# Reading substitutions in an antibody against a DUF6894 protein

The target is a DUF6894 family protein from Bradyrhizobium, or possibly one domain of it.

Target sequence: MTRYYFDLIGEVPARDFLGHECSSEMEAREHASFIAHRIGNEHPHFVKPGNQIAVREEGGDAFYQAPIALTSRSGHH

The binder is an antibody Fv, with VH and VL each numbered sequentially.

Starting sequences: VH: EVQLVESGGGLVQPGGSLRLSCAASGFTVFSYIIHWVRQAPGKGLEWVASIQLAYGYIYYADSVKGRFTISADTSKNTAYLQMNSLRAEDTAVYYCARGDNSPDSYLTFHYWGQGTLVTVSS VL: DIQMTQSPSSLSASVGDRVTITCRASQSISNYLAWYQQKPGKAPKLLIYSASTLQSGVPSRFSGSRSGTDFTLTISSLQPEDFATYYCQQSGAPPGLWITFGQGTKVEIK

Predicted starting complex, target first:
């Protein structure tokens, strides 16, 4: 298990200080997509090209970015 | 300029409920961890609850867990503390506070409101 | 739980004295310790964070240090405006959020 951090970068940034334990980089990328869709669905004005979730390990540089996006179905039920 | 203004304190009987507000200006409550800290008259400081809305992170002190609910509303730029099942030992001045967005100080309370008094008495 | 033991509970000192206040953590908290000053009727004010980093606008007579789990706030030359109660505060390390204050030290000017 490795702790990954999911920083919001862009016009209204937020730093993920607490992070999330993941068993792999794949799980971390899936979690980044989850956060990106939650923010996009709850705060649609964040759905813009420059707003992204940047994934890093503790003390490391970002190695993956997920754009803020709407979930393809959940906002229209 | 960063400001925090608490409101909603007052006198309430044991078992009652009260909702506190922390109106923020100079920053968005979405991006920062917002905390509630209380101080009983003549006593020390006690952390109560924290929220980082961007990630849905919510934490409570054991003494209030199950009775208090912290929340925030970005459209009003305000954090809230809903206090239910109040007890005499909840009597305190309640402060809201914010840290910095730095790895070394994000859980350090750089900014404080002036506090709102909650009195739980028969 | 991390417990913070702050000492002394109170002290009296004269203007110009060197004052030392200590907090001991019940386990390692790295440098995640802050010091606050609180005057009667006022909200606390941050003095020191990360154990030894002076907050902007705080006079240089205040300093913080760490030795293992022992943390010290020092006022090198006590001033009349330093009459206050002082608190340490720890925040622990991830993954949890656990915030604890020391019980406070009341500093009285003779």
């Amino acid at each position: 298990m490795t702790r990954y951090y999911f920083d919001l970068i862009g016009e209204v940034p937020a730093r993920d200080f607490l992070g999330h334990e993941c068993s792999s980089e794949m799980e971390a990328r899936e979690h980044a997509s989850f956060i990106a869709h939650r923010i996009g669905n709850e705060h649609p004005h964040f759905v813009k090209p420059g707003n992204q979730i940047a994934v890093r390990e503790e003390g490391g540089d970002a190695f993956y970015q997920a754009p803020i996006a709407l979930t393809s179905r959940s906002g229209h039920h | 300029e960063v400001q925090l203004v608490e409101s909603g304190g007052g006198l309430v009987q044991p078992g009652g409920s009260l909702r506190l507000s922390c109106a923020a200006s100079g920053f968005t409550v979405f991006s920062y961890i917002i905390h509630w800290v209380r101080q009983a008259p003549g006593k020390g400081l006690e952390w109560v609850a924290s929220i980082q809305l961007a990630y849905g992170y919510i934490y409570y002190a054991d003494s209030v867990k199950g009775r208090f609910t912290i929340s925030a509303d970005t459209s009003k730029n305000t954090a809230y503390l809903q206090m239910n099942s109040l007890r005499a030992e909840d009597t305190a001045v309640y402060y809201c506070a914010r840290g910095d967005n730095s790895p070394d100080s994000y859980l350090t309370f750089h900014y404080w409101g002036q506090g709102t008094l909650v009195t739980v008495s028969s | 739980d991390i417990q913070m033991t702050q000492s002394p509970s109170s002290l009296s000192a004269s203007v110009g004295d060197r004052v030392t206040i200590t907090c001991r953590a019940s386990q390692s908290i790295s440098n995640y310790l802050a010091w606050y000053q609180q005057k009667p009727g006022k909200a606390p004010k941050l003095l020191i964070y990360s154990a030894s980093t002076l907050q902007s606008g705080v006079p240089s007579r205040f300093s913080g240090s760490r030795s293992g789990t022992d943390f010290t706030l020092t006022i090198s030359s006590l001033q009349p405006e330093d009459f206050a109660t002082y608190y340490c505060q720890q925040s622990g390390a991830p993954p949890g959020l656990w915030i604890t204050f020391g019980q406070g030290t009341k500093v009285e000017i003779k």

The site centres on a loop running from Val12 to Gly19, flanked by strand residues such as Phe6 and Leu8 and helical residues such as Arg38, Ile39, His43 and Phe46. Binder residues always carry a VH or VL label; unlabelled ones belong to the target.

All structures and binding outcomes here come from computation, not measurement. Each design is built on and compared with the template, meaning the best design so far.

## Tyrosine in place of VH Phe30

Should this be considered a gain-of-binding design? No, it is predicted to lose binding heavily, and no reliable pose emerges. In the template, VH Phe30 rests against Leu8, Ile39, His43 and Phe46. This largely hydrophobic patch may lack room or a polar partner for the added hydroxyl.

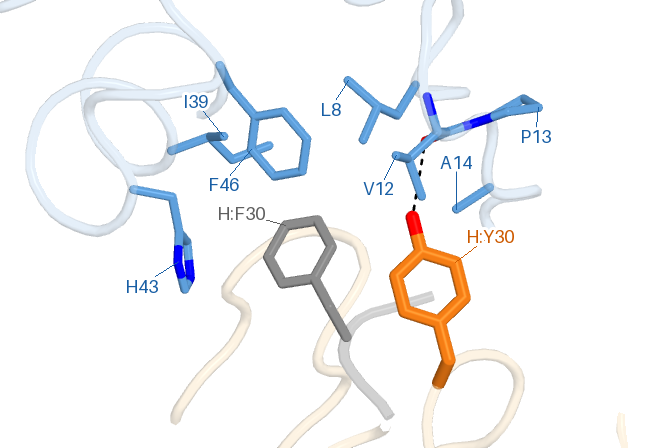
Tyrosine (orange) in place of VH Phe30 (gray), with target residues including Leu8, Ile39, His43 and Phe46 in blue. The close-ups each come from a single predicted structure, whose polar contacts are dashed; the text counts only contacts that most of the models share.

## Histidine in place of VH Ser31, alanine in place of VH Asp100, methionine in place of VH Tyr106

How would binding shift with these substitutions? It would likely weaken sharply, with the binder's placement uncertain. In the template, VH Ser31 hydrogen-bonds to the Pro13 backbone and touches Ala14, while VH Tyr106 leans on Phe17 and VH Asp100 grazes it. Histidine might crowd the loop, but the three effects cannot be separated.

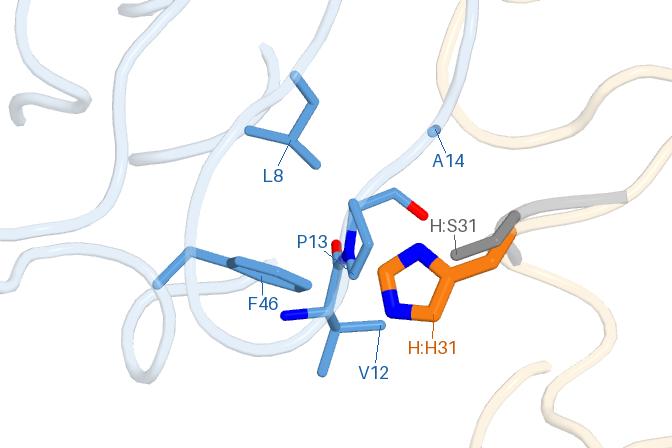
Histidine in place of VH Ser31, overlaid on the template's pose near Pro13 and Ala14.

## Aspartate in place of VH Ser31, histidine in place of VH Tyr55, leucine in place of VH Pro103

Does this design give the target a stronger partner? No, a far weaker one is predicted. VH Asp31 loses the Pro13 hydrogen bond. Of the tyrosine's backbone bonds to Phe6, Leu8, Ala14 and Asp16, VH His55 keeps only the first; it also leaves Arg15 but bonds to Arg38 through its own backbone. VH Leu103 retains contact with Arg15. Nearby, VH Tyr57 trades its Asp16 bond for one to His31. No single cause stands out.

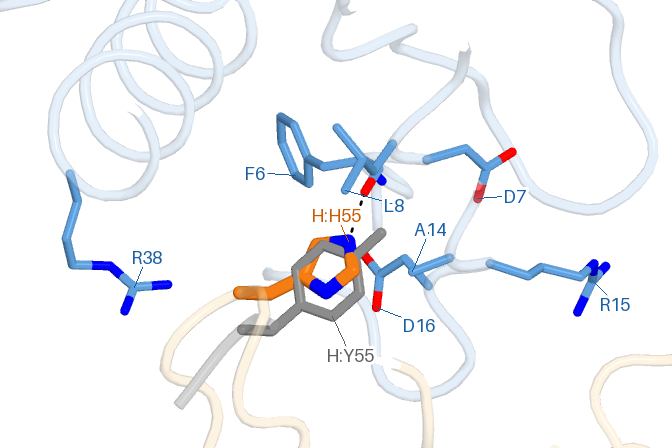
Histidine in place of VH Tyr55, near Phe6, Ala14, Asp16 and Arg38.

## Tyrosine in place of VH Gln52

Is this a gain-of-binding substitution? No, it is predicted to be neutral, so the template stays. Tyrosine preserves glutamine's hydrogen bond to the Arg15 backbone and adds packing there, while VH Tyr106 reaches Leu18. The position seems to accept a larger neutral donor without profiting from it.

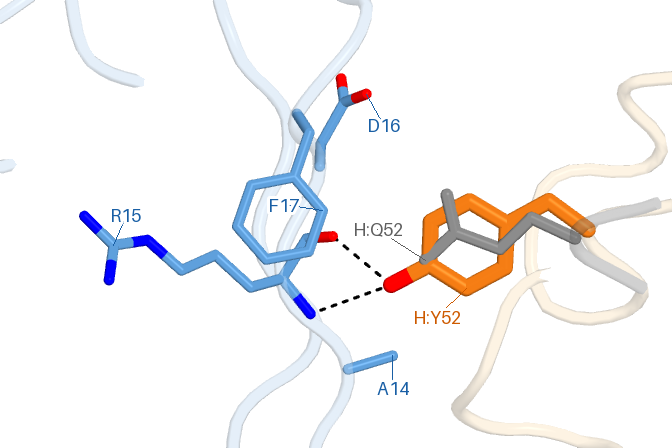
Tyrosine in place of VH Gln52, beside Arg15 and Phe17.

## Glycine in place of VH Phe30, phenylalanine in place of VH Tyr55, glutamate in place of VH Pro103

What would these substitutions do to binding? It would likely weaken greatly, and the model finds no dependable pose. Glycine removes the ring facing the hydrophobic patch, phenylalanine removes a hydrogen-bonding hydroxyl, and glutamate introduces charge beside Arg15. This design alone cannot apportion the loss.

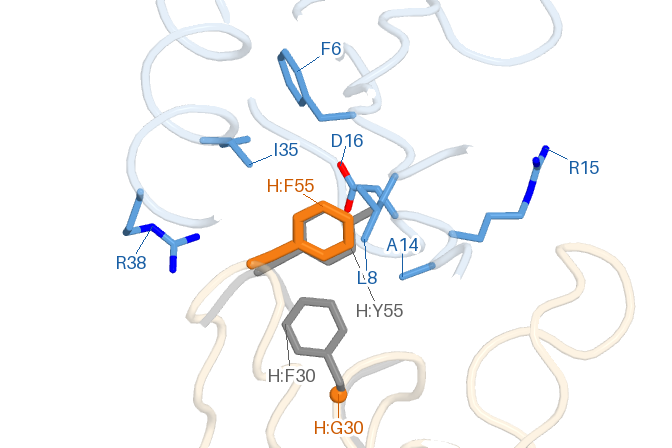
Phenylalanine in place of VH Tyr55 and glycine in place of VH Phe30, with Phe6, Leu8 and Ala14.

## Phenylalanine in place of VH Tyr57

Does this substitution make a stronger partner than the template? No, the prediction is a weaker one. The ring still lies against Leu18, but both the hydrogen bond and the packing with Asp16 disappear. The hydroxyl probably matters because it pairs with that acidic residue.

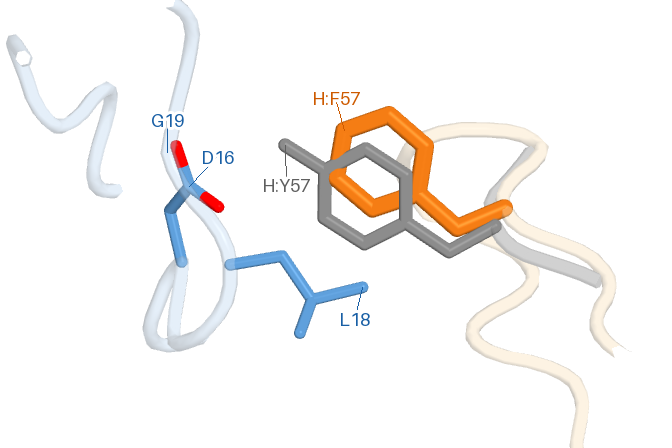
Phenylalanine in place of VH Tyr57, near Asp16 and Leu18.

## Glutamate in place of VL Pro94

Should this count as a gain of binding? No, binding is predicted to fall. Proline only brushes Phe17, and glutamate makes no lasting contact. So small a change explains little, though proline may help hold the shape of CDR-L3.

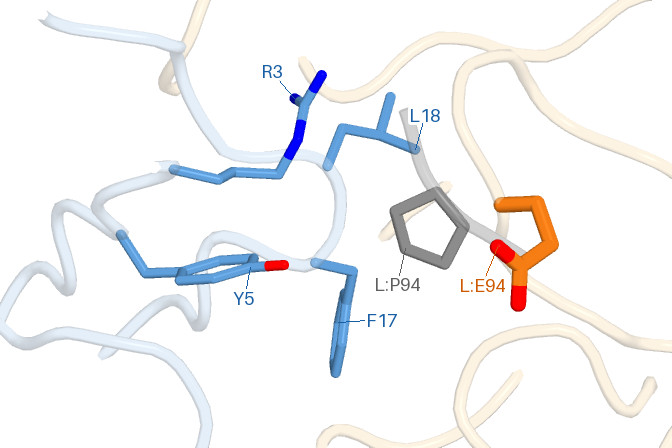
Glutamate in place of VL Pro94, with Arg3, Phe17 and Leu18.

## Serine in place of VH Ala54, arginine in place of VH Asn101, alanine in place of VL Pro94

How would binding respond to this trio? It would likely drop steeply, leaving no trustworthy pose. In the template, the VH Ala54 backbone bonds to Arg38, while VH Asn101 and, faintly, VL Pro94 touch Phe17. A bulky cation may suit this Arg15-bearing loop poorly, but arginine is not tested alone.

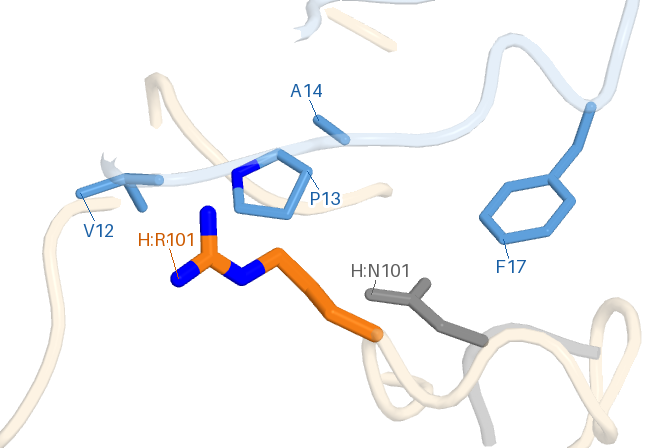
Arginine in place of VH Asn101, near Ala14 and Phe17.

## Aspartate in place of VH Asn101

Does the target get a stronger partner here? Yes, a stronger one is predicted, and it becomes the template. The contacts do not explain why: asparagine touches Phe17, aspartate has no persistent contact, and VH Phe30 loses Ile39. Longer-range electrostatics or a change in CDR-H3 shape might contribute.

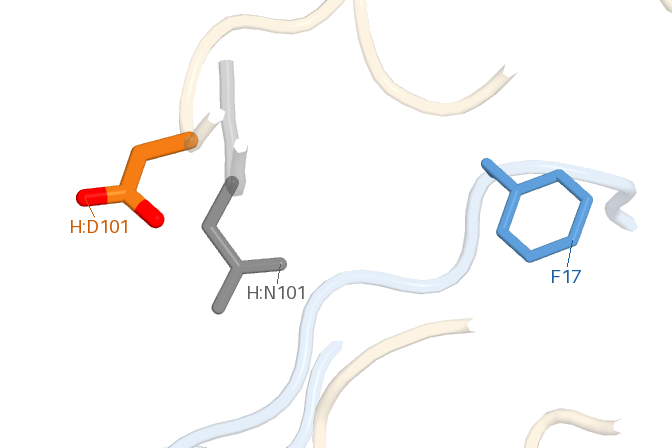
Aspartate in place of VH Asn101, with Phe17.

## Tryptophan in place of VH Tyr55, glutamate in place of VH Gly56, isoleucine in place of VH Tyr59

Is this a gain-of-binding design? No, a large loss is predicted, with no settled pose. In the template, VH Tyr55 fits among Phe6, Ile35 and the loop, VH Gly56 skims Arg38, and VH Tyr59 contacts Leu18. Enlarging two neighbours may overcrowd CDR-H2, although the lost ring at Leu18 could also matter.

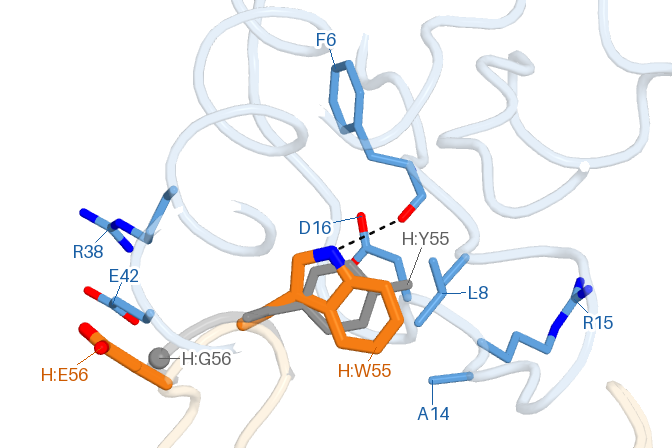
Tryptophan in place of VH Tyr55 and glutamate in place of VH Gly56, near Phe6 and Arg38.

## Glutamate in place of VH Gln52

How would binding shift with this substitution? It would likely weaken severely, and the pose becomes uncertain. Glutamine bonds to the Arg15 backbone and, in this template, touches Phe17. Glutamate is similar in size but cannot donate a hydrogen bond as glutamine and tyrosine can, and its charge may clash with Asp16.

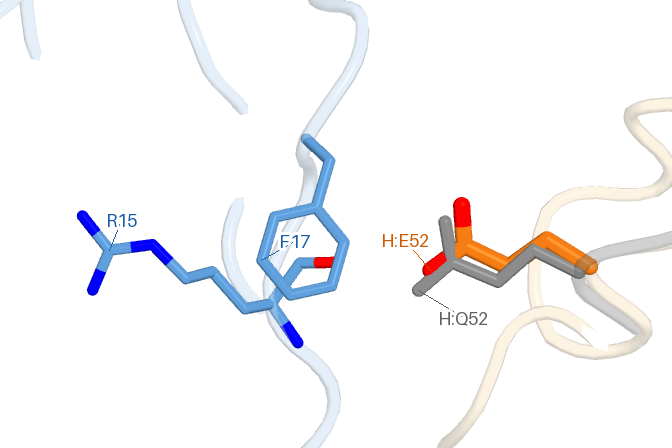
Glutamate in place of VH Gln52, beside Arg15 and Phe17.

## Leucine in place of VH Phe30, aspartate in place of VH Ser31, isoleucine in place of VL Leu97

Do these substitutions yield a stronger partner? No, a much weaker one is expected, without a credible pose. Leucine may not replace the ring's contacts with Leu8, His43 and Phe46, and aspartate cannot donate serine's bond to Pro13. VL Leu97 hardly reaches Leu18, so the VH substitutions are likelier suspects.

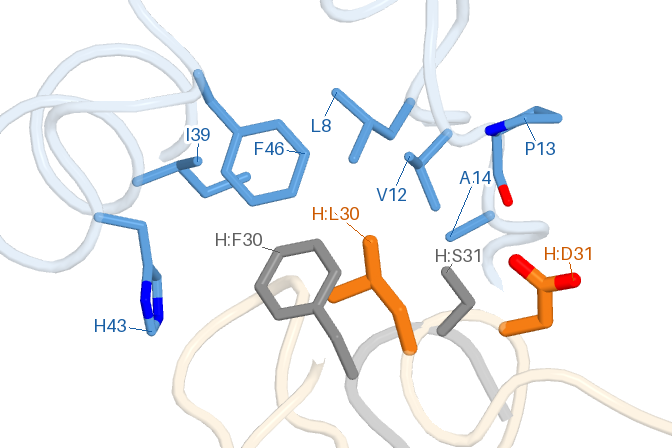
Leucine in place of VH Phe30 and aspartate in place of VH Ser31, near Pro13 and Phe46.

## Leucine in place of VH Phe30, valine in place of VH Leu107, serine in place of VL Leu97

Should this combination be considered a gain of binding? No, it is predicted to lose a great deal, and its placement is unresolved. VH Leu107 has no regular target contact and VL Leu97 very little. Suspicion falls again on losing VH Phe30, although the other two could support loop structure.

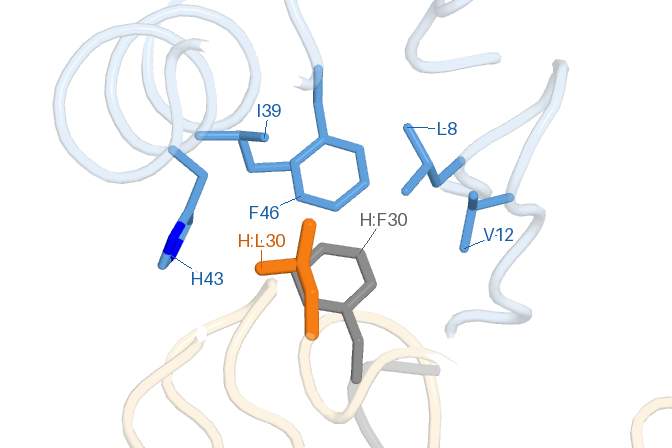
Leucine in place of VH Phe30, facing Leu8, His43 and Phe46.

## Arginine in place of VH Tyr57, glycine in place of VH Pro103, glutamate in place of VL Pro94

Which way would binding move in this design? It would likely weaken. VH Arg57 forms a salt bridge with Asp16 and bonds to the Gly19 backbone, but gives up packing on Asp16 and Leu18. VH Gln52 loses its Arg15 bond, VH Gly103 remains marginal, and VL Glu94 makes no stable contact. That glutamate is unfavorable alone, so arginine's own effect is unclear.

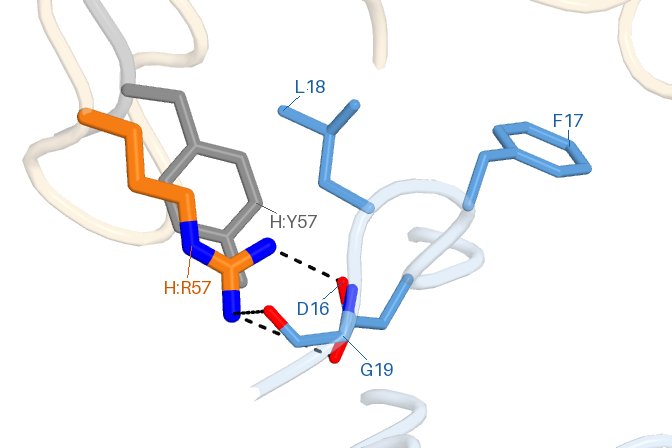
Arginine in place of VH Tyr57, near Asp16, Leu18 and Gly19.

## Serine in place of VH Tyr106

Is this a stronger partner than the template? No, it is modelled as weaker. Both side chains touch Phe17, but serine presumably covers much less of that hydrophobic ring than tyrosine does.

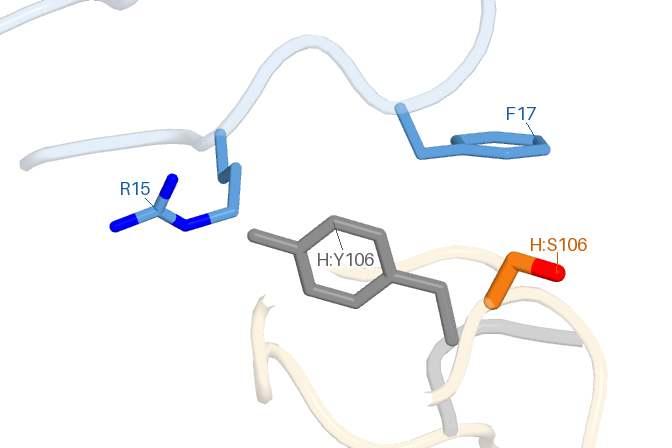
Serine in place of VH Tyr106, with Arg15 and Phe17.

## Phenylalanine in place of VH Tyr55

Is this substitution a gain of binding? Yes, a gain is predicted, and it is carried forward. Four backbone hydrogen bonds vanish, yet the ring keeps its packing and adds Asp7 and Leu8. VH Phe30 regains Ile39, VH Ile33 moves from Phe17 to Leu18, and the VH Leu53 backbone bonds to Arg38. The hydroxyl may cost more to bury than its bonds repay. This also suggests that the earlier trio containing phenylalanine here suffers from its other substitutions.

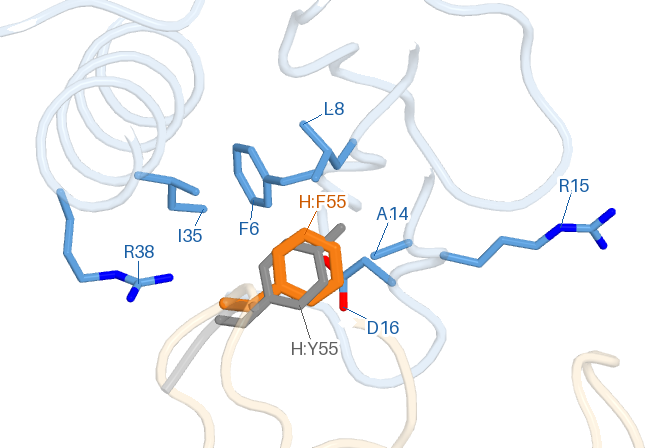
Phenylalanine in place of VH Tyr55, among Phe6, Leu8, Ala14 and Ile35.

## Asparagine in place of VH Phe30, leucine in place of VH Ser31, tyrosine in place of VH Gln52

How would binding change with these three? It would likely weaken dramatically, with no convincing pose. Asparagine offers a small polar group to the hydrophobic patch, and leucine adds bulk beside Pro13 and Ala14. Since VH Tyr52 is neutral on an earlier template, those two are the more plausible causes.

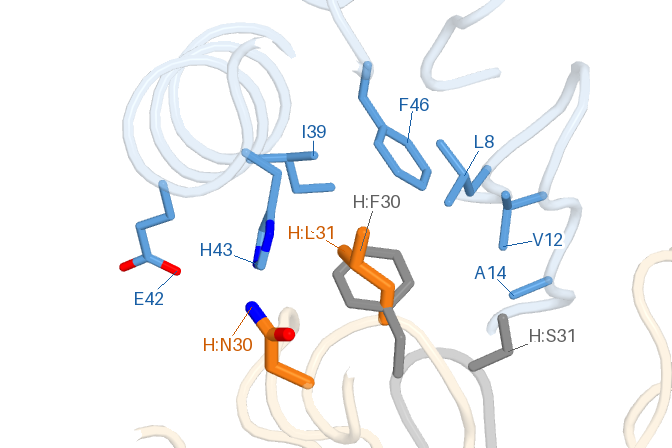
Asparagine in place of VH Phe30 and leucine in place of VH Ser31, near Ala14 and Phe46.

## Threonine in place of VH Ser31, proline in place of VH Leu53, valine in place of VH Ala54

Does this design offer a stronger partner? Yes, a stronger one is predicted, and it becomes the template. VH Thr31 keeps Ala14 but drops the Pro13 bond. VH Pro53 and VH Val54 preserve the backbone bonds to Arg38, and valine picks up Leu8 as VH Phe30 releases it. VH Gln52 loses its Arg15 bond, and VH Phe55 leaves Ile35. Added hydrophobic packing and a stiffer loop may help, but no substitution earns individual credit.

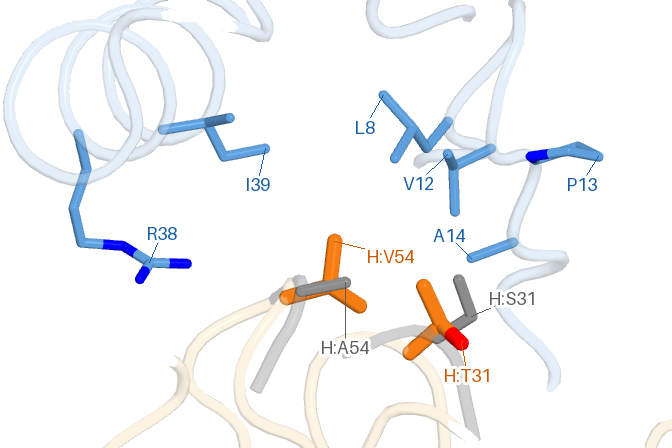
Valine in place of VH Ala54 and threonine in place of VH Ser31, near Leu8, Ala14 and Arg38.

## What the target wants from a binder

The best design carries VH Thr31, Pro53, Val54, Phe55 and Asp101. It is predicted to bind far better than the start, with a confidently modelled interface.

Final sequences: VH: EVQLVESGGGLVQPGGSLRLSCAASGFTVFTYIIHWVRQAPGKGLEWVASIQPVFGYIYYADSVKGRFTISADTSKNTAYLQMNSLRAEDTAVYYCARGDDSPDSYLTFHYWGQGTLVTVSS VL: DIQMTQSPSSLSASVGDRVTITCRASQSISNYLAWYQQKPGKAPKLLIYSASTLQSGVPSRFSGSRSGTDFTLTISSLQPEDFATYYCQQSGAPPGLWITFGQGTKVEIK

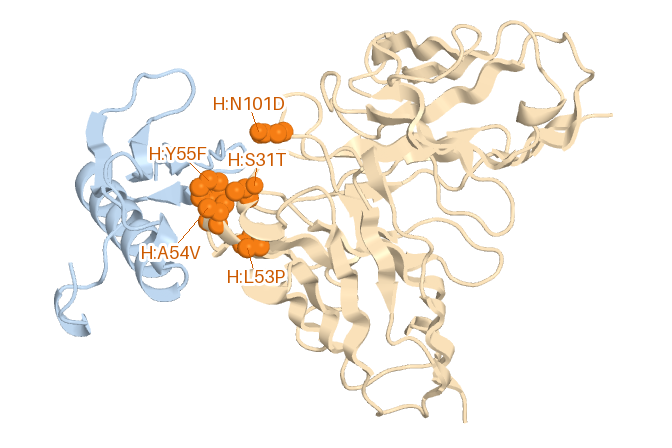
The final complex, with the target pale blue, the binder pale orange and substituted side chains as orange spheres.

The predictions favor four VH aromatics: VH Phe30 against Ile39, His43 and Phe46; VH Phe55 between Phe6 and the loop; VH Tyr57 bonding to Asp16 while covering Leu18; and VH Tyr106 on Phe17 and Leu18. Hydroxyls need judging individually, being favored at VH 57 but not at VH 30 or 55.

Around these, they favor a small neutral residue at VH 31, a neutral donor at VH 52, and compact hydrophobic residues at VH 53 and 54, whose backbone meets Arg38. Aspartate at VH 101 and proline at VL 94 are preferred for less evident reasons.

They argue against replacing VH Phe30, shrinking VH Tyr106, or putting glutamate at VH 52 or VL 94. Bulk or charge at VH 31 also looks risky, though that evidence comes only from combined substitutions.